The target is an antitoxin of the HicB-like family, or one domain of it, and the binder is a 126-residue nanobody. No binding was measured for this work: every structure and every effect is a computed prediction.

Target sequence: MNHQREFYVVIERDKDGYYVGEVPQLRGCYSQGETIDELMKNIREVIELCLEDDNPEDVSEFVGIEKLSI

Starting nanobody: QVQLVESGGGLVQAGGSLRLSCAVSGRTVRKNDIGWFRQAPGKEREFVATILRLSTVALYADSVKGRFTISRDTAKNMVFLQMNSLKIEDTALYYCAVREADDPWRLRDADGYDYWGQGTQVTVSS

Modelled complex:
Amino acid sequence: MNHQREFYVVIERDKDGYYVGEVPQLRGCYSQGETIDELMKNIREVIELCLEDDNPEDVSEFVGIEKLSI
Amino acid sequence: QVQLVESGGGLVQAGGSLRLSCAVSGRTVRKNDIGWFRQAPGKEREFVATILRLSTVALYADSVKGRFTISRDTAKNMVFLQMNSLKIEDTALYYCAVREADDPWRLRDADGYDYWGQGTQVTVSS
Repeated sequence: MNHQREFYVVIERDKDGYYVGEVPQLRGCYSQGETIDELMKNIREVIELCLEDDNPEDVSEFVGIEKLSI
Repeated sequence: QVQLVESGGGLVQAGGSLRLSCAVSGRTVRKNDIGWFRQAPGKEREFVATILRLSTVALYADSVKGRFTISRDTAKNMVFLQMNSLKIEDTALYYCAVREADDPWRLRDADGYDYWGQGTQVTVSS
């Protein structure tokens, strides 16, 4: 049974210029791409496969991102 | 218990090809990042390639990009490294390794990998 759900992707650019993304709601769900578009394509595949094989109880609720200055 | 066993190494002439295999037990190659590293005598262990969990996304060292291809067979729980257009400088002991971390950092760093095989020797002659 398929459900349309929303997942958030936190994107950073590493020192080598790759875009790195991870999904805070899913443990171990991340990917990379040379562009943001490529990253989003890759991480969509990872999300779909993670939901097929992982325990649904590992999906957390995303509540936000906060910035702190040190 | 996690074990990795490399095979497929050998002696090959420059310009030739080899395919390395990594048999994994104790972890699935589908749900783990699996990498290949190499070490030439007197040198530090160097990143070659990694295939990311739950995807077909692969990362390569610049020195092997376009010549080497990493792949996995989830049914056999194996990872492969196809090495084409081999050069003398590719001579090294090749290791496969499993990364257990749940984040995208140190994917190209040997220190990011937790379990290692014993290695298979690749020797490229002129």

The site combines a helix (N42, V46, L49, C50, E52, D53), strands (E12, D14, Y18, V20, E22, Y30, S31, Q32) and the loop residues D16 and G28. Both chains are numbered sequentially, without an antibody scheme. Swaps are always in the nanobody. Each mutant is built on and compared with the reference, the best design so far, which at first is the starting nanobody.

What does A101G+D102G do in CDR3? A101 grazes target Y30, while D102 lies against target R27 and G28, forming a salt bridge with R27.

Prediction: The pair is harmless, and the reference stays. The salt bridge goes, and G101 makes a backbone hydrogen bond to target Y30. Either the bridge is worth little or the new bond offsets it.

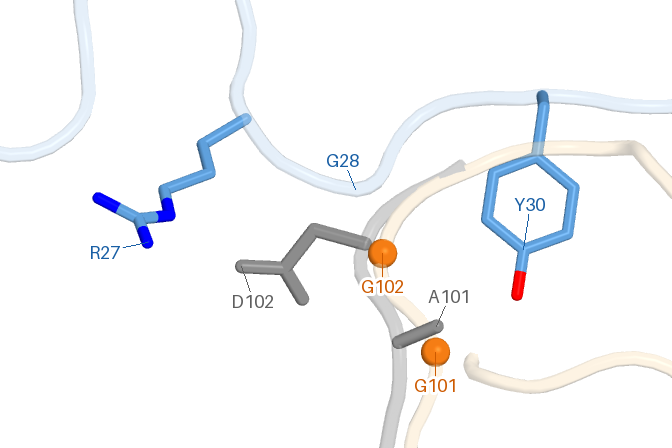
A101G+D102G beside target R27, G28 and Y30, with old side chains gray, new ones orange and target residues blue. These views use one predicted model apiece and draw its polar contacts as dashes; the text counts only contacts that most of the models share.

How does R30N+L54F+R99N+D103E fare? In CDR1, R30 pairs with target D53, and in CDR2, L54 rests on target L49. In CDR3, R99 hydrogen-bonds to target Y30, and D103 brushes target E22 and Y30.

Prediction: Predicted affinity decreases, and the mutant cannot be placed reliably on the target. Removing two interacting arginines may be costly, but no swap can be singled out.

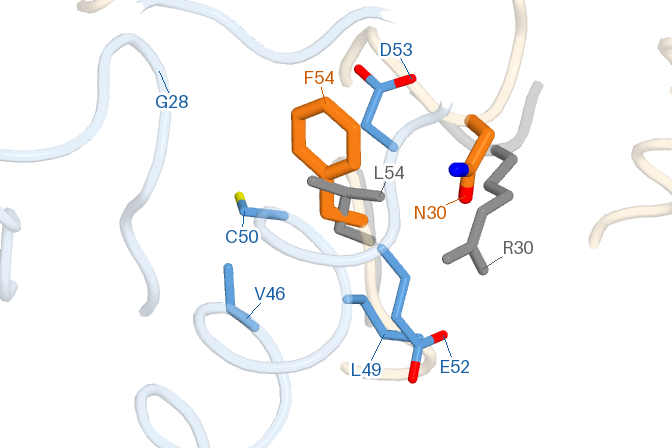
R30N and L54F near target L49, C50, E52 and D53.

What about R30H+L59A? R30 has its salt bridge to target D53, and L59 in CDR2 leans on target Q32.

Prediction: Predicted affinity holds steady. Both contacts fade to a light touch, while binder R108 picks up target D16. Neither old contact looks essential here.

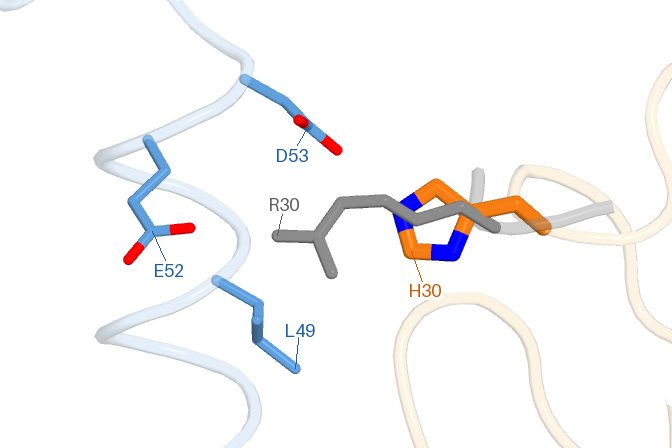
R30H near target L49, E52 and D53.

What happens with D102E+D103K? D102 pairs with target R27, and D103 sits at the edge of target E22 and Y30.

Prediction: The mutant is predicted to bind about as well. K103 forms a salt bridge with target E22, but E102 merely rests against R27, and binder W105 leaves target E12. The gain and losses may cancel.

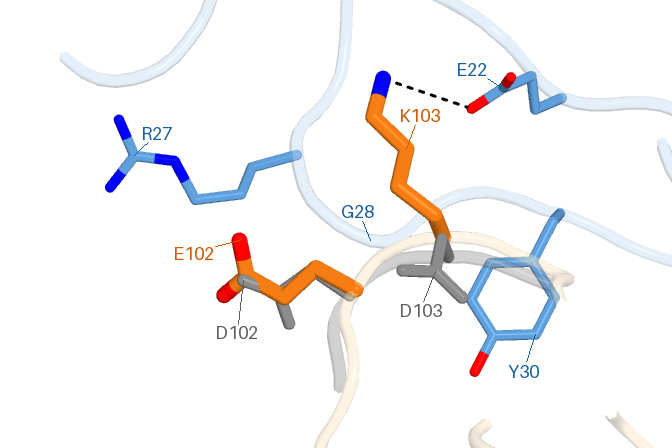
D102E+D103K with target E22, R27, G28 and Y30.

What does W105F change? This CDR3 tryptophan lies against target E12.

Prediction: The swap is predicted to be harmless, and the reference is unchanged. F105 touches target E12 and V20, though binder D109 comes near the like charge of target D16. A smaller aromatic ring seems sufficient.

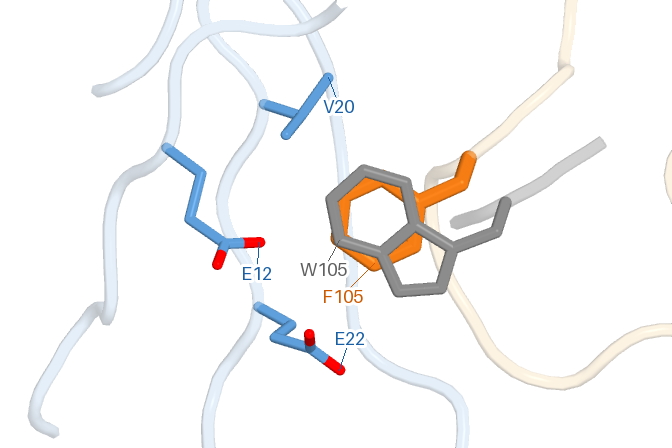
W105F with target E12, V20 and E22.

And S55V? S55, in CDR2, just reaches E45 and V46 on the target helix.

Prediction: This is a poorer predicted binder, with no dependable pose. The serine's slight contacts do not explain that, though a branched side chain might disturb the loop.

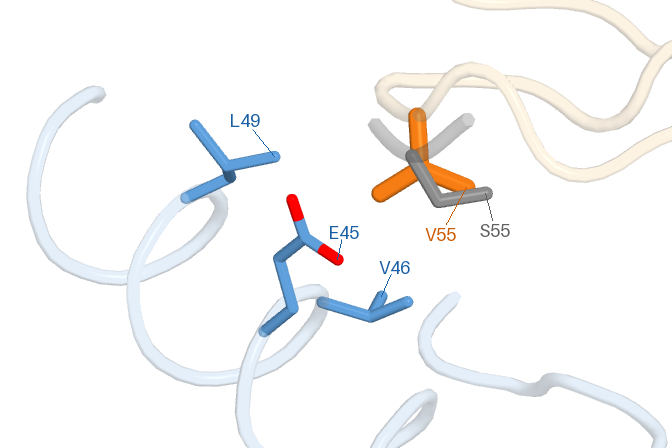
S55V near target E45, V46 and L49.

What comes of I34V+L54Y+A101G+D102E? I34 in CDR1 has no lasting target contact, L54 rests on target L49, A101 grazes target Y30, and D102 meets target R27 and G28.

Prediction: Predicted affinity increases, and all four swaps enter the reference. Y54 spreads over target V46, L49, C50 and D53, hydrogen-bonding to D53, while the other three keep their old contact patterns. Binder R53 gains a bond to the target G28 backbone, and binder L107 reaches target Y30. The tyrosine is a plausible contributor, but it is not isolated here.

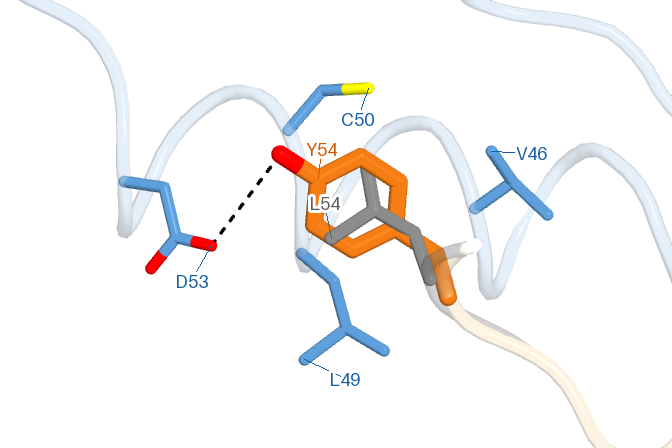
L54Y with target V46, L49, C50 and D53.

What is the effect of R53W+R99M? Both arginines hydrogen-bond to target Y30. R53, in CDR2, also lies against that ring and bonds to the target G28 backbone.

Prediction: The pair is predicted to be very harmful, and no reliable pose emerges. Neither replacement can reproduce arginine's long reach and multiple hydrogen-bond donors, which the area around target Y30 may need.

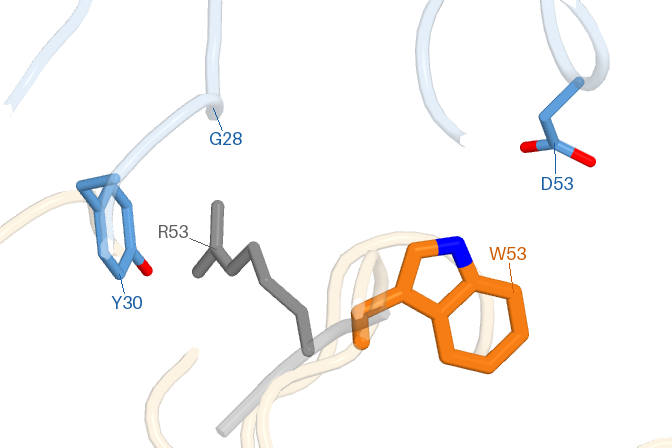
R53W near target G28, Y30 and D53.

How about L52N+Y54W+V57D+G101V? In CDR2, L52 touches target Y30 and S31, Y54 covers the helix, and V57 meets target N42. G101 skims target Y30.

Prediction: Predicted affinity decreases sharply, and the binding mode is uncertain. Two nonpolar contacts turn polar and two positions grow bulkier, so several causes are possible.

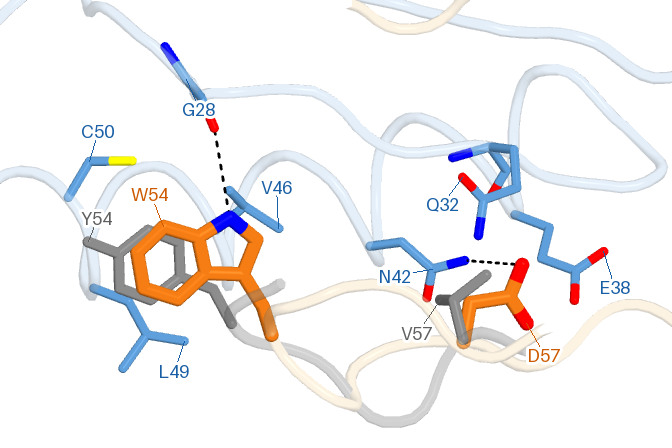
Y54W and V57D near target Q32, N42, V46, L49 and C50.

Where does R30K+V57P+R99M+W105Y lead? R30 now pairs with target E52 and D53. V57 meets target N42, R99 bonds to target Y30, and W105 lies on target E12 and V20.

Prediction: The result is a much poorer predicted binder. Y105 adds a hydrogen bond to target E12 and P57 keeps N42, but K30 loses its salt bridges and M99 its bond to Y30. Binder R53 also releases target G28. These losses probably outweigh the gains.

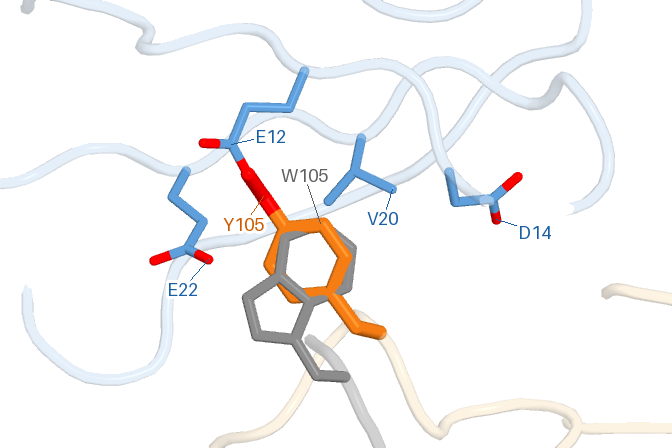
W105Y with target E12, D14, V20 and E22.

What does S55D do? In the reference, S55 lightly touches target V46.

Prediction: The swap is predicted to be harmful. D55 finds no stable partner, and binder L52 loses target S31. Since valine also fared poorly, the loop may simply prefer a small residue here.

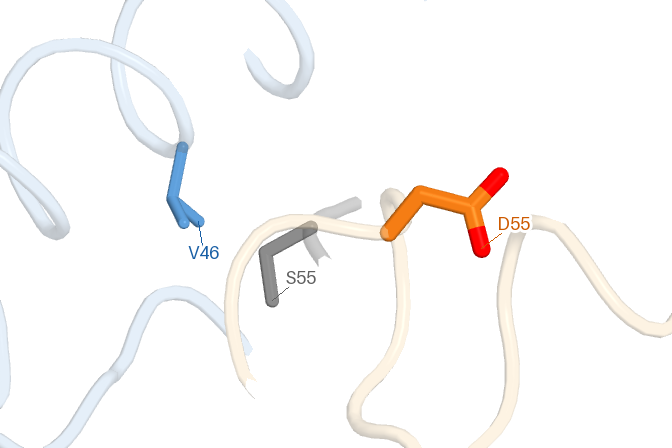
S55D beside target V46.

What follows from Y54F? Y54 lies across target V46, L49, C50 and D53, with a hydrogen bond to D53.

Prediction: Predicted affinity decreases. F54 keeps only target L49 and C50, and binder L52 and R53 each lose a contact. Only the hydroxyl has been removed, so it likely anchors the ring across the helix.

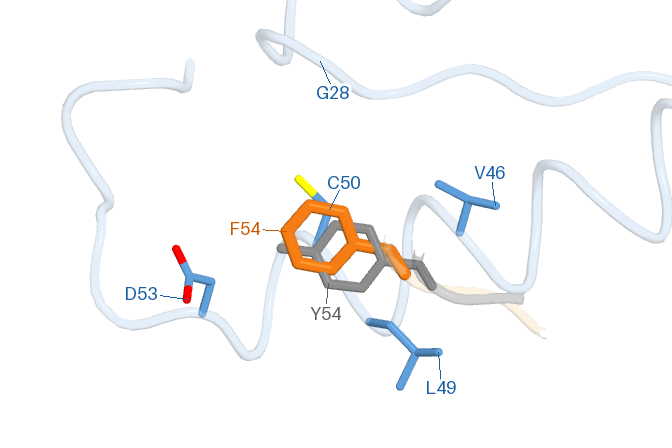
Y54F with target V46, L49, C50 and D53.

How does L59Y compare? L59 leans on Q32 in the target's strands.

Prediction: The swap is predicted to be helpful and joins the reference. Y59 touches both target Y18 and Q32, while binder V57 and the A58 backbone also engage Q32. Alanine here was tolerated in an earlier pair, so leucine probably offered little, whereas a ring can reach a second residue.

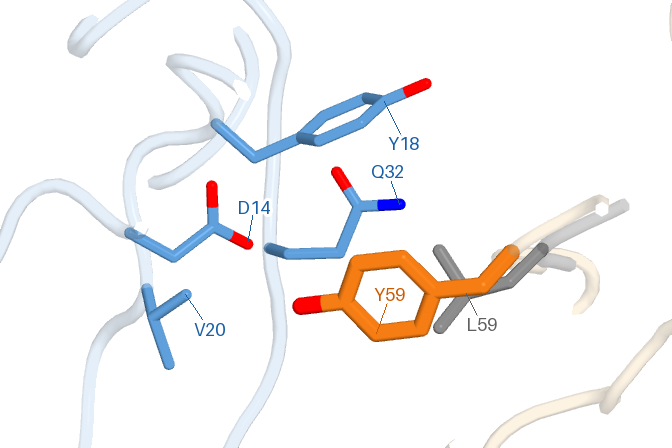
L59Y with target D14, Y18, V20 and Q32.

What about V57Q? V57 now sits against target Q32 and N42.

Prediction: Predicted affinity decreases steeply. Q57 keeps target N42 but loses Q32. A compact nonpolar side chain may fit between them better than a long polar one, although one lost contact hardly explains so large a drop.

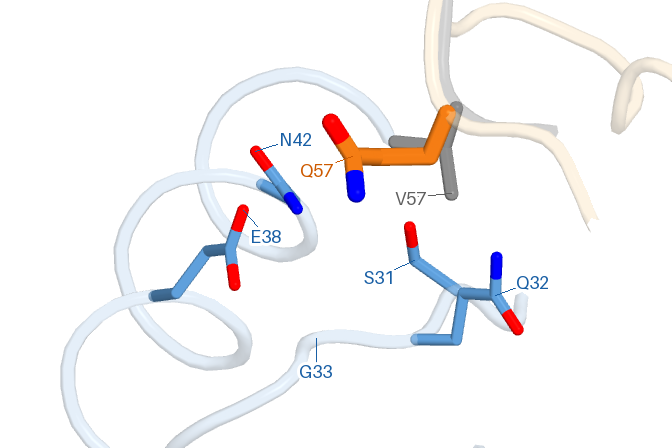
V57Q near target S31, Q32, E38 and N42.

What happens with Y54K? The tyrosine still covers target V46, L49, C50 and D53.

Prediction: This mutant is a far poorer predicted binder. K54 forms a salt bridge with target D54 but gives up all of the ring's contacts, and binder R30 and K31 lose contacts with the helix too. A charge pair apparently cannot replace coverage of this largely nonpolar patch.

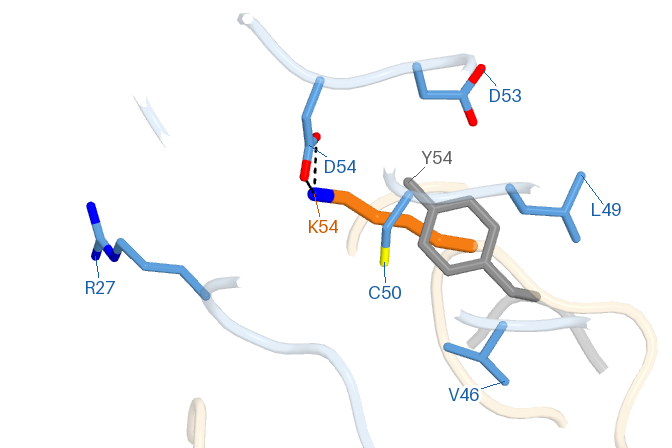
Y54K with target V46, L49, C50, D53 and D54.

What does S55I+Y59F+W105L+R108Y bring? S55 grazes target V46, and Y59 touches target Y18 and Q32. W105 contacts target E12, V20 and E22, while R108 in CDR3 pairs with target D14 and D16.

Prediction: The set is predicted to be very harmful. I55 gains helix contacts and F59 keeps its partners, but L105 disengages, Y108 trades two salt bridges for a hydrogen bond to target D14, and binder Y54 slips off target D53. A looser CDR3 and extra bulk at position 55 could both contribute.

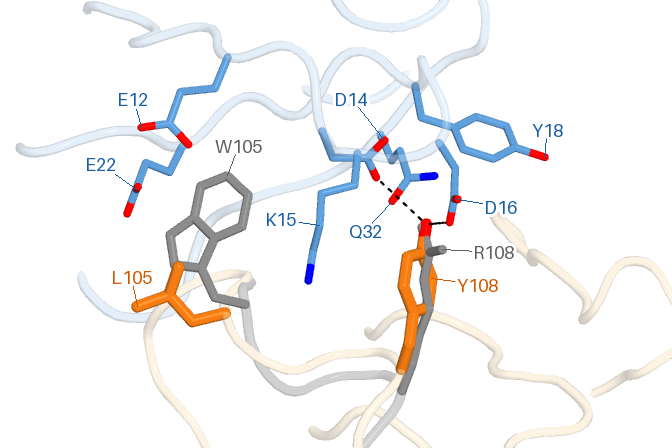
W105L and R108Y near target E12, D14, D16 and E22.

How does N32H+E102T fare? N32 in CDR1 has no persistent target contact, and E102 lies against target R27 and G28.

Prediction: The mutant is a better predicted binder and becomes the reference. H32 has no regular partner either, and T102 touches only target G28. The contacts do not explain the gain, and neither swap can claim it alone.

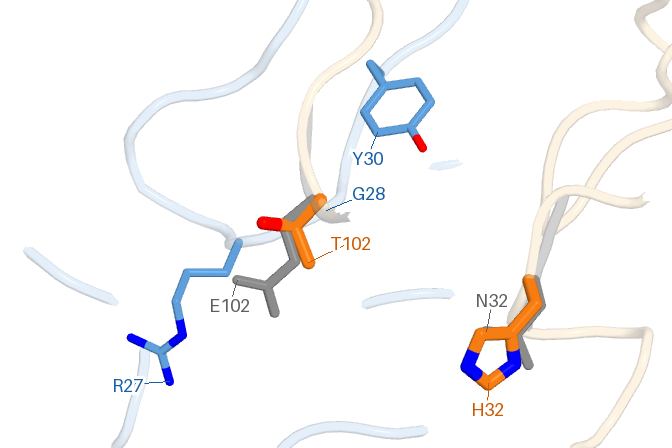
N32H+E102T near target R27, G28 and Y30.

And D33S? D33, in CDR1, presses against target Y30 and hydrogen-bonds to it.

Prediction: Predicted affinity decreases greatly, so the reference stands. S33 keeps the bond but not the packing, and binder R53, A58 and K65 lose hydrogen bonds to target Y30, Q32 and Y18, respectively. The aspartate may organize the surrounding interface, perhaps by holding nearby arginines in place.

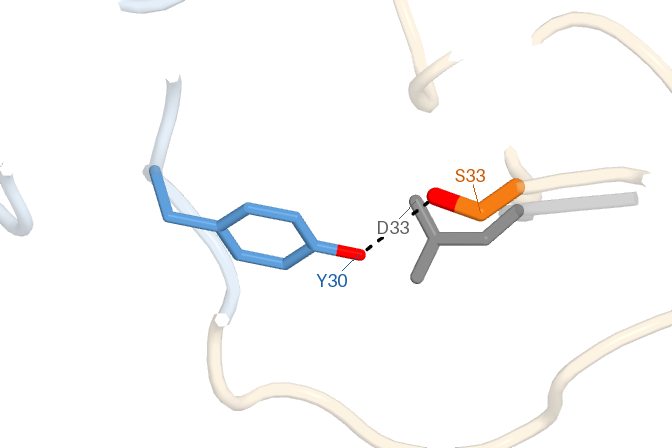
D33S beside target Y30.

The best design overall carries N32H+I34V+L54Y+L59Y+A101G+D102T. It is a far better predicted binder than the start, though confidence in its modelled interface is only moderate.

Final nanobody: QVQLVESGGGLVQAGGSLRLSCAVSGRTVRKHDVGWFRQAPGKEREFVATILRYSTVAYYADSVKGRFTISRDTAKNMVFLQMNSLKIEDTALYYCAVREGTDPWRLRDADGYDYWGQGTQVTVSS

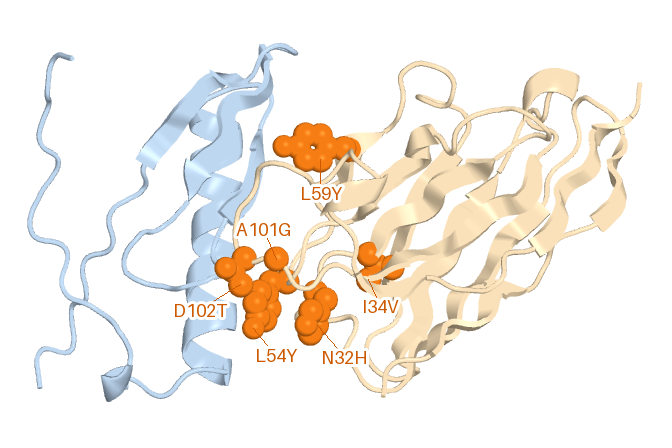
The final complex, with the target pale blue, the nanobody pale orange and side chains that differ from the start as orange spheres.

What does this target want from a binder? The predictions favor surrounding target Y30 with polar partners, D33, R53 and R99, backed by nonpolar P104 and L107. The case is clearest for D33, since the arginines were only swapped alongside other changes. On the helix, they favor tyrosine at binder position 54, with its ring on target V46, L49 and C50 and its hydroxyl at D53. Around target Y18 and Q32, they favor compact V57 and aromatic Y59.

With less direct support, the acidic surface of the target's strands and loop suits an aromatic at binder position 105 and arginine at 108. A salt bridge from position 102 appears optional. The predictions argue against enlarging S55, lengthening V57 to glutamine, removing the acid of D33, or trading Y54's hydroxyl or ring for phenylalanine's bare ring or lysine's charge.